The target is an acetyltransferase: MNEKKFFVHPTAVVEEEVEIGEGTRIWHFAHVRKGAKIGKNCNIGKDVYIDVGVEIGNNVKIQNGVSVYRGVKVEDDVFLGPHMTFTNDLYPRAFNEDWELVPTLVKKGASIGAHATIVCGVTIGEYAMIGAGAVVTKDVPPFGLVYGNPARLKGFVCYCGRKLKEKIGENENHIIFKCSHCGREVKIRKEDYERYLKEEDL

The starting design is an 82-residue minibinder: GREEKFKTAMEDFMNDISFINRWYENVAEIIGLMYEADLKAAKGKKSKEQYHQKFIDMMEELVQNYINMVAEAIEQFLEMIQ

The two are predicted to dock like this:
């Protein structure tokens, strides 16, 4: 007898034309709208809302109370902390029938802390880490560590999440760091590092 | 099987806790550095008191968020092993 390849809690609502990958678990009171695509091995927490046609990658963890509105794309290995917020309209009005959906991209391996707000139209770079309660109003570079309201670049992190401290070299366009914890090398764009230096001094 | 279900749940839990701890450490360090910078820029006792309260508020929020994230990881673990 074949078992389902994914789990949906009886109290969750999964609409028609939804694709769900093997190993994915969808928990209490979640609502997955028509045509959404959820990859493999995801964990979709309680009261999570996934809007019409939204695409969620593989190995994504969405903690309780998150809404992933239309215009948001979430790549593989992303962590969305509890009650973080995406916005999807720069100029919302209750009566505005002409509003425009502004896309937001959360790239592979990014981690968004609890209660963070991501203003629509930004890209969260790969393996970036967004501190709890941050209000992100600008793109976050790959491996960027941001915090505050408005969020400012406070450093860079490794693939493993540890803050990068040891510069071991550079080339034409990148500064090369070595993680003191896992030993992996991470290349940080020089322009992103220059942004960090300006924002850190403020 | 049941054994594999438990192993999968434990691995997910351990990964979640590892991430939550690294997240906490990074943000706590940022908050501390911001506090030190605020104190260096302060121009009097009133400003220093305001920055101290800001630091306390930010750390309390961080700790509460940490507790919430850990609690949710525990809940998900328990749900997976049922």
């Amino acid at each position: 007898m074949n078992e389902k390849k994914f789990f949906v809690h009886p109290t969750a609502v999964v609409e028609e034309e939804v694709e769900i990958g093997e190993g994915t678990r969808i928990w209490h009171f979640a609502h997955v709208r028509k045509g959404a695509k959820i990859g493999k091995n995801c964990n979709i927490g309680k009261d999570v809302y996934i809007d019409v046609g939204v695409e969620i990658g593989n190995n994504v963890k969405i903690q309780n109370g998150v809404s992933v509105y239309r215009g948001v794309k979430v790549e593989d290995d992303v962590f969305l902390g509890p009650h973080m917020t995406f916005t999807n309209d720069l100029y919302p009005r209750a009566f505005n029938e002409d509003w425009e959906l502004v896309p937001t991209l959360v790239k592979k391996g990014a981690s968004i802390g609890a209660h963070a707000t991501i203003v629509c139209g930004v890209t969260i770079g790969e393996y970036a880490m967004i501190g709890a309660g941050a209000v992100v109003t600008k793109d976050v570079p790959p491996f960027g560590l941001v915090y505050g309201n408005p969020a400012r670049l406070k450093g860079f992190v490794c693939y493993c999440g540890r803050k990068l401290k040891e510069k071991i070299g550079e080339n034409e366009n990148h500064i090369i760091f070595k993680c003191s914890h896992c030993g992996r090398e991470v290349k940080i764009r020089k322009e992103d590092y220059e942004r960090y230096l300006k924002e850190e001094d403020l | 099987g049941r054994e594999e279900k438990f192993k999968t749940a434990m691995e997910d839990f351990m990964n979640d806790i590892s991430f939550i701890n690294r997240w906490y450490e990074n943000v706590a360090e940022i908050i501390g550095l911001m506090y030190e910078a605020d104190l260096k820029a302060a121009k009097g006792k009133k400003s220093k008191e305001q920055y101290h309260q800001k630091f306390i508020d930010m750390m309390e929020e961080l700790v509460q968020n940490y507790i919430n994230m850990v609690a949710e990881a525990i809940e998900q673990f328990l749900e997976m092993i049922q």

Two binder helices lie across a site built mostly from loops. The target offers a polar region around Arg25, Asn43, Lys46 and Lys61, a nonpolar surface at Phe79 and Pro82, and a hydrophobic patch on strand residues Leu145 and Tyr147, near Arg162 and Lys163.

All structures and binding changes described here are computed predictions, not experimental observations. Each design is compared with the reference, the best design up to that point.

## Design 1: p.Ile30Phe

Binder Ile30, on helix 1, rests against target Leu145, Tyr147 and Lys154. With phenylalanine, the design ranks far lower. The binder cannot be placed reliably, so new contacts are unknown, but the rigid ring may be too large for this patch.

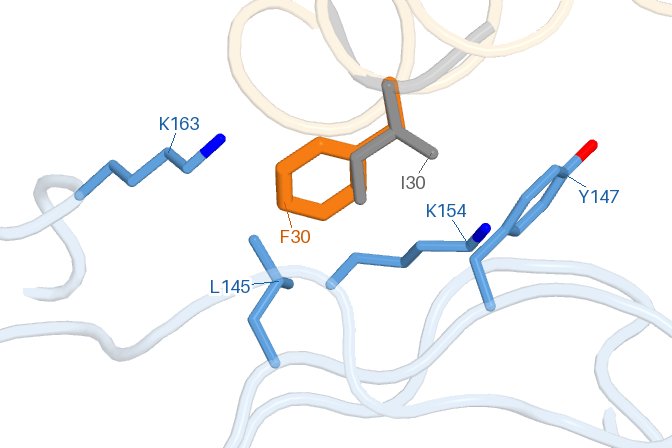
The p.Ile30Phe variant laid onto the reference pose, with the old side chain gray, the new one orange, and target Leu145, Tyr147, Lys154 and Lys163 blue. In every panel, a dashed line is a polar contact in that particular model; the text goes by what most predictions agree on, which may be fewer bonds.

## Design 2: p.Phe19Ala

Binder Phe19, on helix 1, lies against target Phe79 and Ser111. Trimming it to alanine makes the modelled interaction much stronger, and this becomes the reference. Ala19 meets target Lys61 and Phe79, and the pose shifts. Binder Asn15 and Asp16 gain hydrogen bonds to target Lys61 and Asn43, respectively, while binder Arg22 and Trp23 lose some packing. The ring probably keeps the helix from settling into this position.

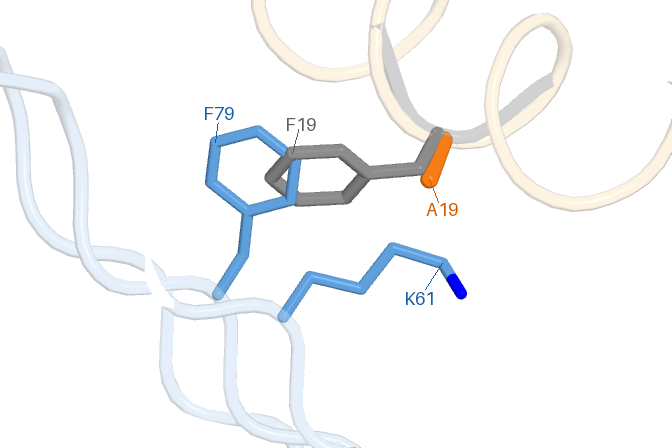
Mutation p.Phe19Ala beside target Lys61 and Phe79, with the old binder laid onto the new pose.

## Design 3: p.Glu25Lys and p.Glu75Lys

Binder Glu25, on helix 1, forms a salt bridge with target Arg162, as Glu75 on helix 2 does with target Lys46. When both charges are reversed, computed binding goes down sharply. No dependable pose emerges. Repulsion between positive groups is the likely cause, though neither mutation can be singled out.

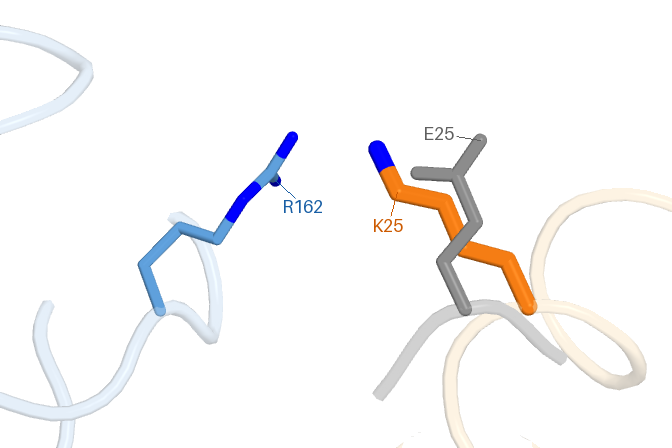
Mutation p.Glu25Lys beside target Arg162.

## Design 4: p.Asn15Glu

Binder Asn15, on helix 1, hydrogen-bonds to target Lys61. Predicted affinity is lower with glutamate. Glu15 only grazes target Asn59 and Lys61, forming no salt bridge. The longer side chain presumably lacks the geometry to exploit the nearby opposite charge.

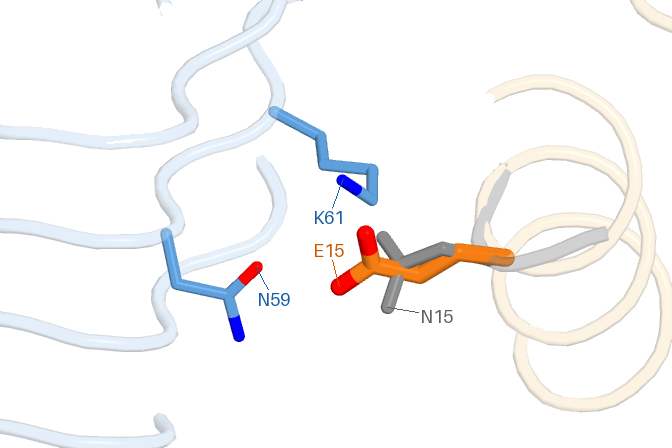
Mutation p.Asn15Glu with target Asn59 and Lys61.

## Design 5: p.Glu79Leu

Near the end of helix 2, binder Glu79 hydrogen-bonds to target His9 and leans on target Trp27. The leucine design is far inferior by the score. Leu79 keeps the tryptophan contact but cannot make the hydrogen bond; the pose shifts, and binder Asp16 loses its bond to target Asn43. A polar group here may help position the binder.

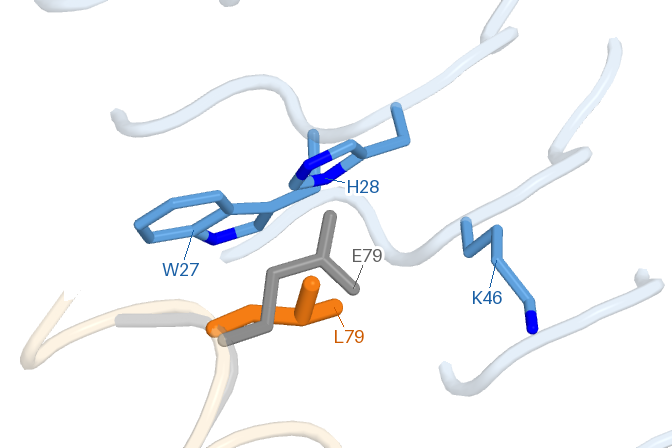
Mutation p.Glu79Leu near target Trp27, His28 and Lys46, with the old binder laid onto the new pose.

## Design 6: p.Asn65Trp

Binder Asn65, on helix 2, sits against target Pro82. With tryptophan in its place, the modelled interaction gets much weaker. The binder's placement becomes uncertain, plausibly because the indole finds no room between helix and loop.

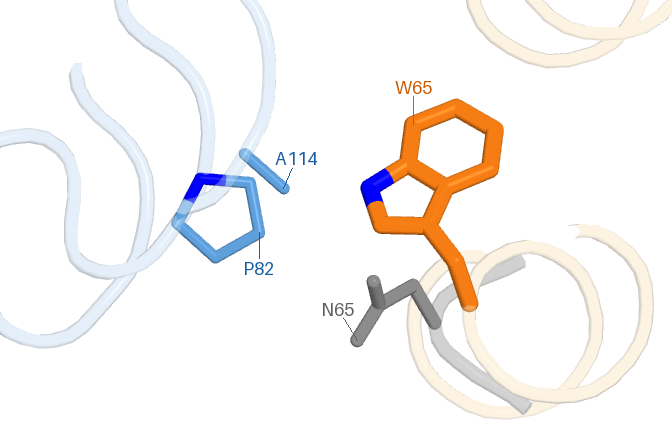
Mutation p.Asn65Trp near target Pro82 and Ala114.

## Design 7: p.Asp12Tyr and p.Glu72Asp

Binder Asp12, on helix 1, is salt-bridged to target Arg25, and Glu72, on helix 2, to target Lys46. The double mutant ranks higher, and both mutations carry forward. Tyr12 lies against target Gly23 and Arg25, while Asp72 keeps the salt bridge and adds a hydrogen bond to target Asn64. Binder Glu79 loses its bond to target His9, so that bond alone is unlikely to explain design 5. Either mutation, or both, could supply the gain.

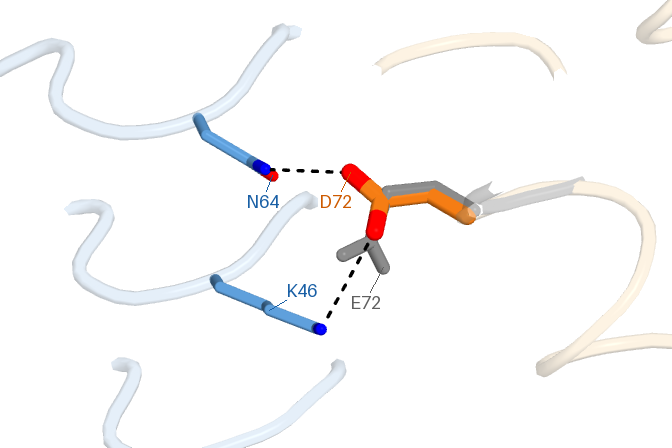
Mutation p.Glu72Asp with target Lys46 and Asn64.

## Design 8: p.Thr8Asn and p.Glu25Asp

On helix 1, binder Thr8 has no persistent target contact, while Glu25 pairs with target Arg162. Computed binding is essentially unchanged, and neither mutation is kept. Asn8 also stays free, Asp25 merely brushes the arginine, and binder Met80 gains contact with target Arg25. The salt bridge from position 25 therefore appears dispensable.

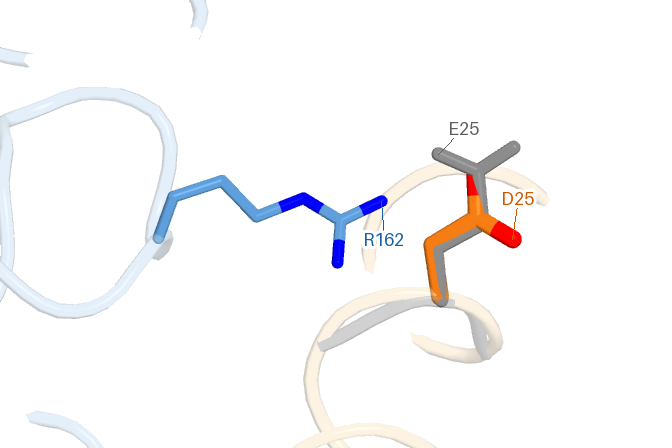
Mutation p.Glu25Asp beside target Arg162.

## Design 9: p.Gln76Leu

Binder Gln76, on helix 2, touches target Trp27 and hydrogen-bonds to target Asn43. Leucine gives much lower predicted affinity. It contacts target Arg25 and Trp27, but Asn43 loses its bonds to both this position and binder Asp16, and binder Met80 leaves target Phe7. The amide seems to support a polar network that hydrophobic contact cannot replace.

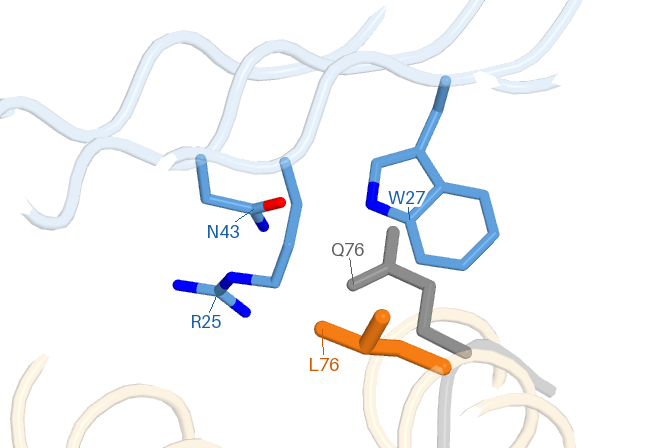
Mutation p.Gln76Leu among target Arg25, Trp27 and Asn43.

## Design 10: p.Arg22Phe

Binder Arg22, on helix 1, rests on target Cys160. The phenylalanine design ranks lower. Phe22 keeps that contact, while binder Ile30 loses touch with target Met129. The ring may disturb packing farther along the helix, although its own contacts explain little.

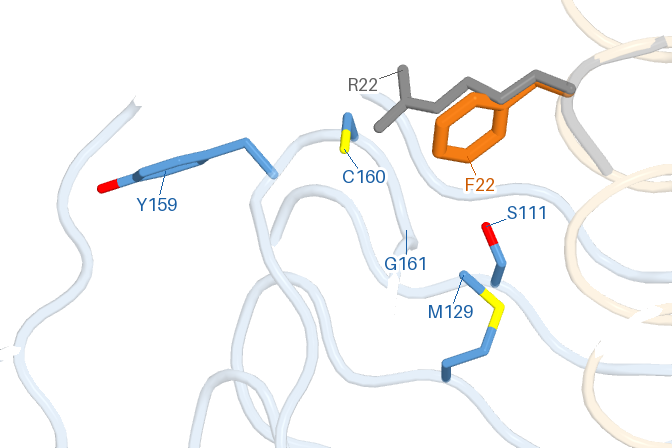
Mutation p.Arg22Phe near target Met129, Tyr159, Cys160 and Gly161.

## Design 11: p.Asp16Glu

From helix 1, binder Asp16 forms salt bridges with target Arg25 and Lys61 and a hydrogen bond with target Asn43. Lengthening it to glutamate sends computed binding steeply down. Glu16 keeps the lysine and asparagine but loses the arginine. Binder Tyr12 gains a bond to target Asn43, and binder Met80 trades target Phe7 and Trp27 for Arg25. Aspartate's shorter reach apparently fits this cluster better.

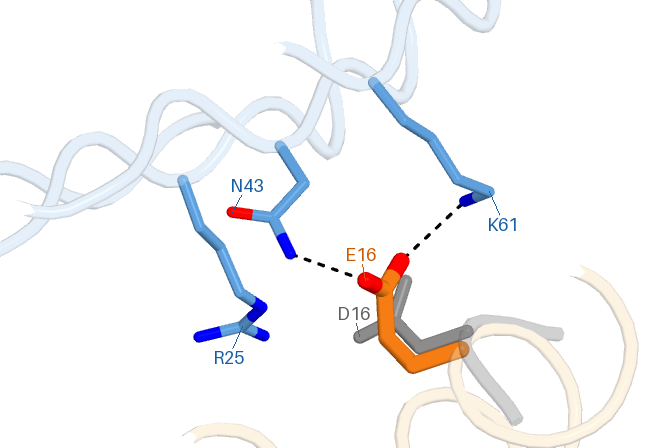
Mutation p.Asp16Glu among target Arg25, Asn43 and Lys61.

## Design 12: p.Ala19Val

Binder Ala19 is tucked against target Lys61 and Phe79. With valine, the design is far inferior by the score. Val19 touches the same residues, but binder Asp16 loses its bond to target Asn43, and binder Trp23 loses target Gly81 and the Ile112 backbone. New hydrogen bonds from binder Tyr12 and Gln76 do not appear to compensate. As with phenylalanine, extra bulk probably prevents close seating.

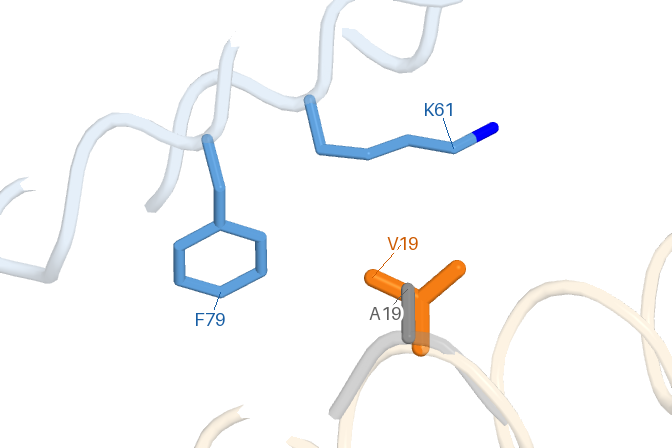
Mutation p.Ala19Val beside target Lys61 and Phe79.

## Design 13: p.Val27Gln

Binder Val27, on helix 1, makes only glancing contact with target Gly113, Met129 and Ala132. Predicted affinity is higher with glutamine, which joins the reference. Gln27 hydrogen-bonds to the backbone of target Ile130 and Ala132, and binder Glu29 gains a bond to the backbone of target Lys163. The amide likely helps by satisfying backbone groups that valine cannot.

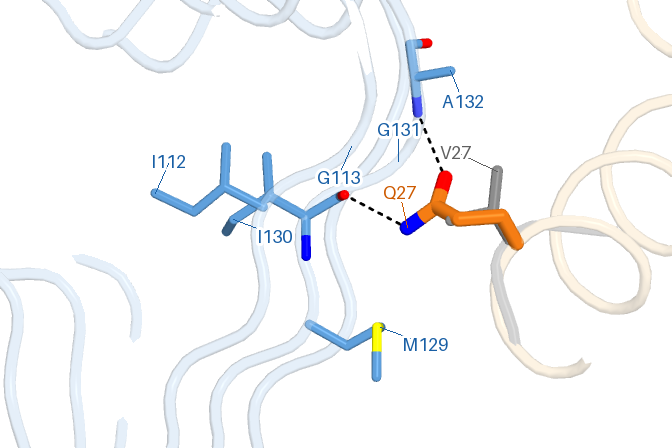
Mutation p.Val27Gln near target Gly113, Met129, Ile130 and Ala132.

## Design 14: p.Tyr12Asn

Binder Tyr12 lies over target Gly23 and Arg25. Asparagine ranks about the same, so tyrosine stays. Asn12 retains only the arginine contact, suggesting that the ring matters little. The gain in design 7 may instead come from Asp72 or from removing Asp12.

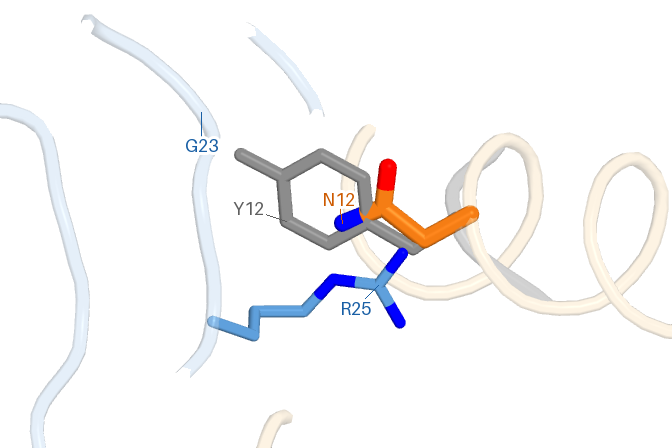
Mutation p.Tyr12Asn with target Gly23 and Arg25.

## Design 15: p.Met69Ser

Binder Met69, on helix 2, nestles against target Gln63 and Pro82. The modelled interaction holds about level with serine, and the reference stands. Ser69 hydrogen-bonds to target Gln63, which may offset the lost packing.

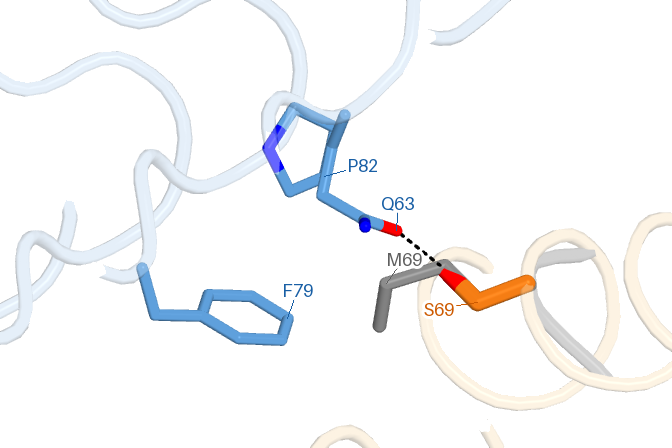
Mutation p.Met69Ser near target Gln63, Phe79 and Pro82.

## Design 16: p.Arg22Leu and p.Trp23Gln

Binder Arg22 now only skims target Cys160. Its neighbour Trp23 covers target Phe79, Gly81, Pro82, Gly113 and Ala114, and hydrogen-bonds to the Ile112 backbone. Computed binding stays about the same, and the pair is not kept. Leu22 remains marginal, and Gln23 retains only target Phe79. Binder Gln27 gains target Gly131, while binder Tyr12 loses target Gly23. The contacts do not explain why shedding so much packing costs so little; the mutations could be offsetting each other.

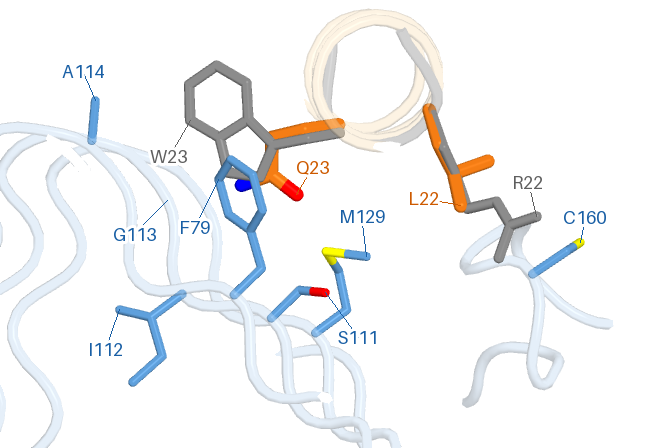
Mutations p.Arg22Leu and p.Trp23Gln with target Phe79, Ile112, Gly113, Ala114 and Cys160.

## The final design and what the predictions favor

Design 13 is the best overall and ranks far higher than the start. It carries p.Asp12Tyr, p.Phe19Ala, p.Val27Gln and p.Glu72Asp, and its interface is predicted with confidence.

Its sequence is: GREEKFKTAMEYFMNDISAINRWYENQAEIIGLMYEADLKAAKGKKSKEQYHQKFIDMMEELVQNYINMVADAIEQFLEMIQ

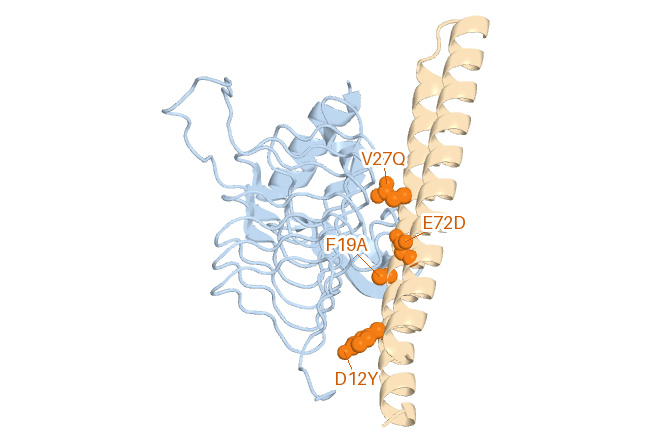
The final complex, with the target pale blue, the binder pale orange and side chains that differ from the start as orange spheres.

On binder helix 1, the predictions favor a very small residue at 19, alanine against target Lys61 and Phe79, alongside short polar side chains: Asn15 for target Lys61, and Asp16 for target Arg25, Asn43 and Lys61. Farther along, they favor glutamine at 27 to reach the target backbone, and isoleucine at 30 against target Leu145 and Tyr147.

On helix 2, they favor the Gln76 amide at target Asn43 and glutamate over leucine at 79. Acidic residues at 72 and 75 complement target Lys46, though their separate contributions are unresolved. Binder positions 12 and 69 tolerate smaller polar residues, as 23 may in combination with Leu22.

The predictions argue against extra bulk at 19, aromatic rings at 22, 30 or 65, glutamate at 15 or 16, leucine at 76 or 79, and lysines at 25 and 75 together.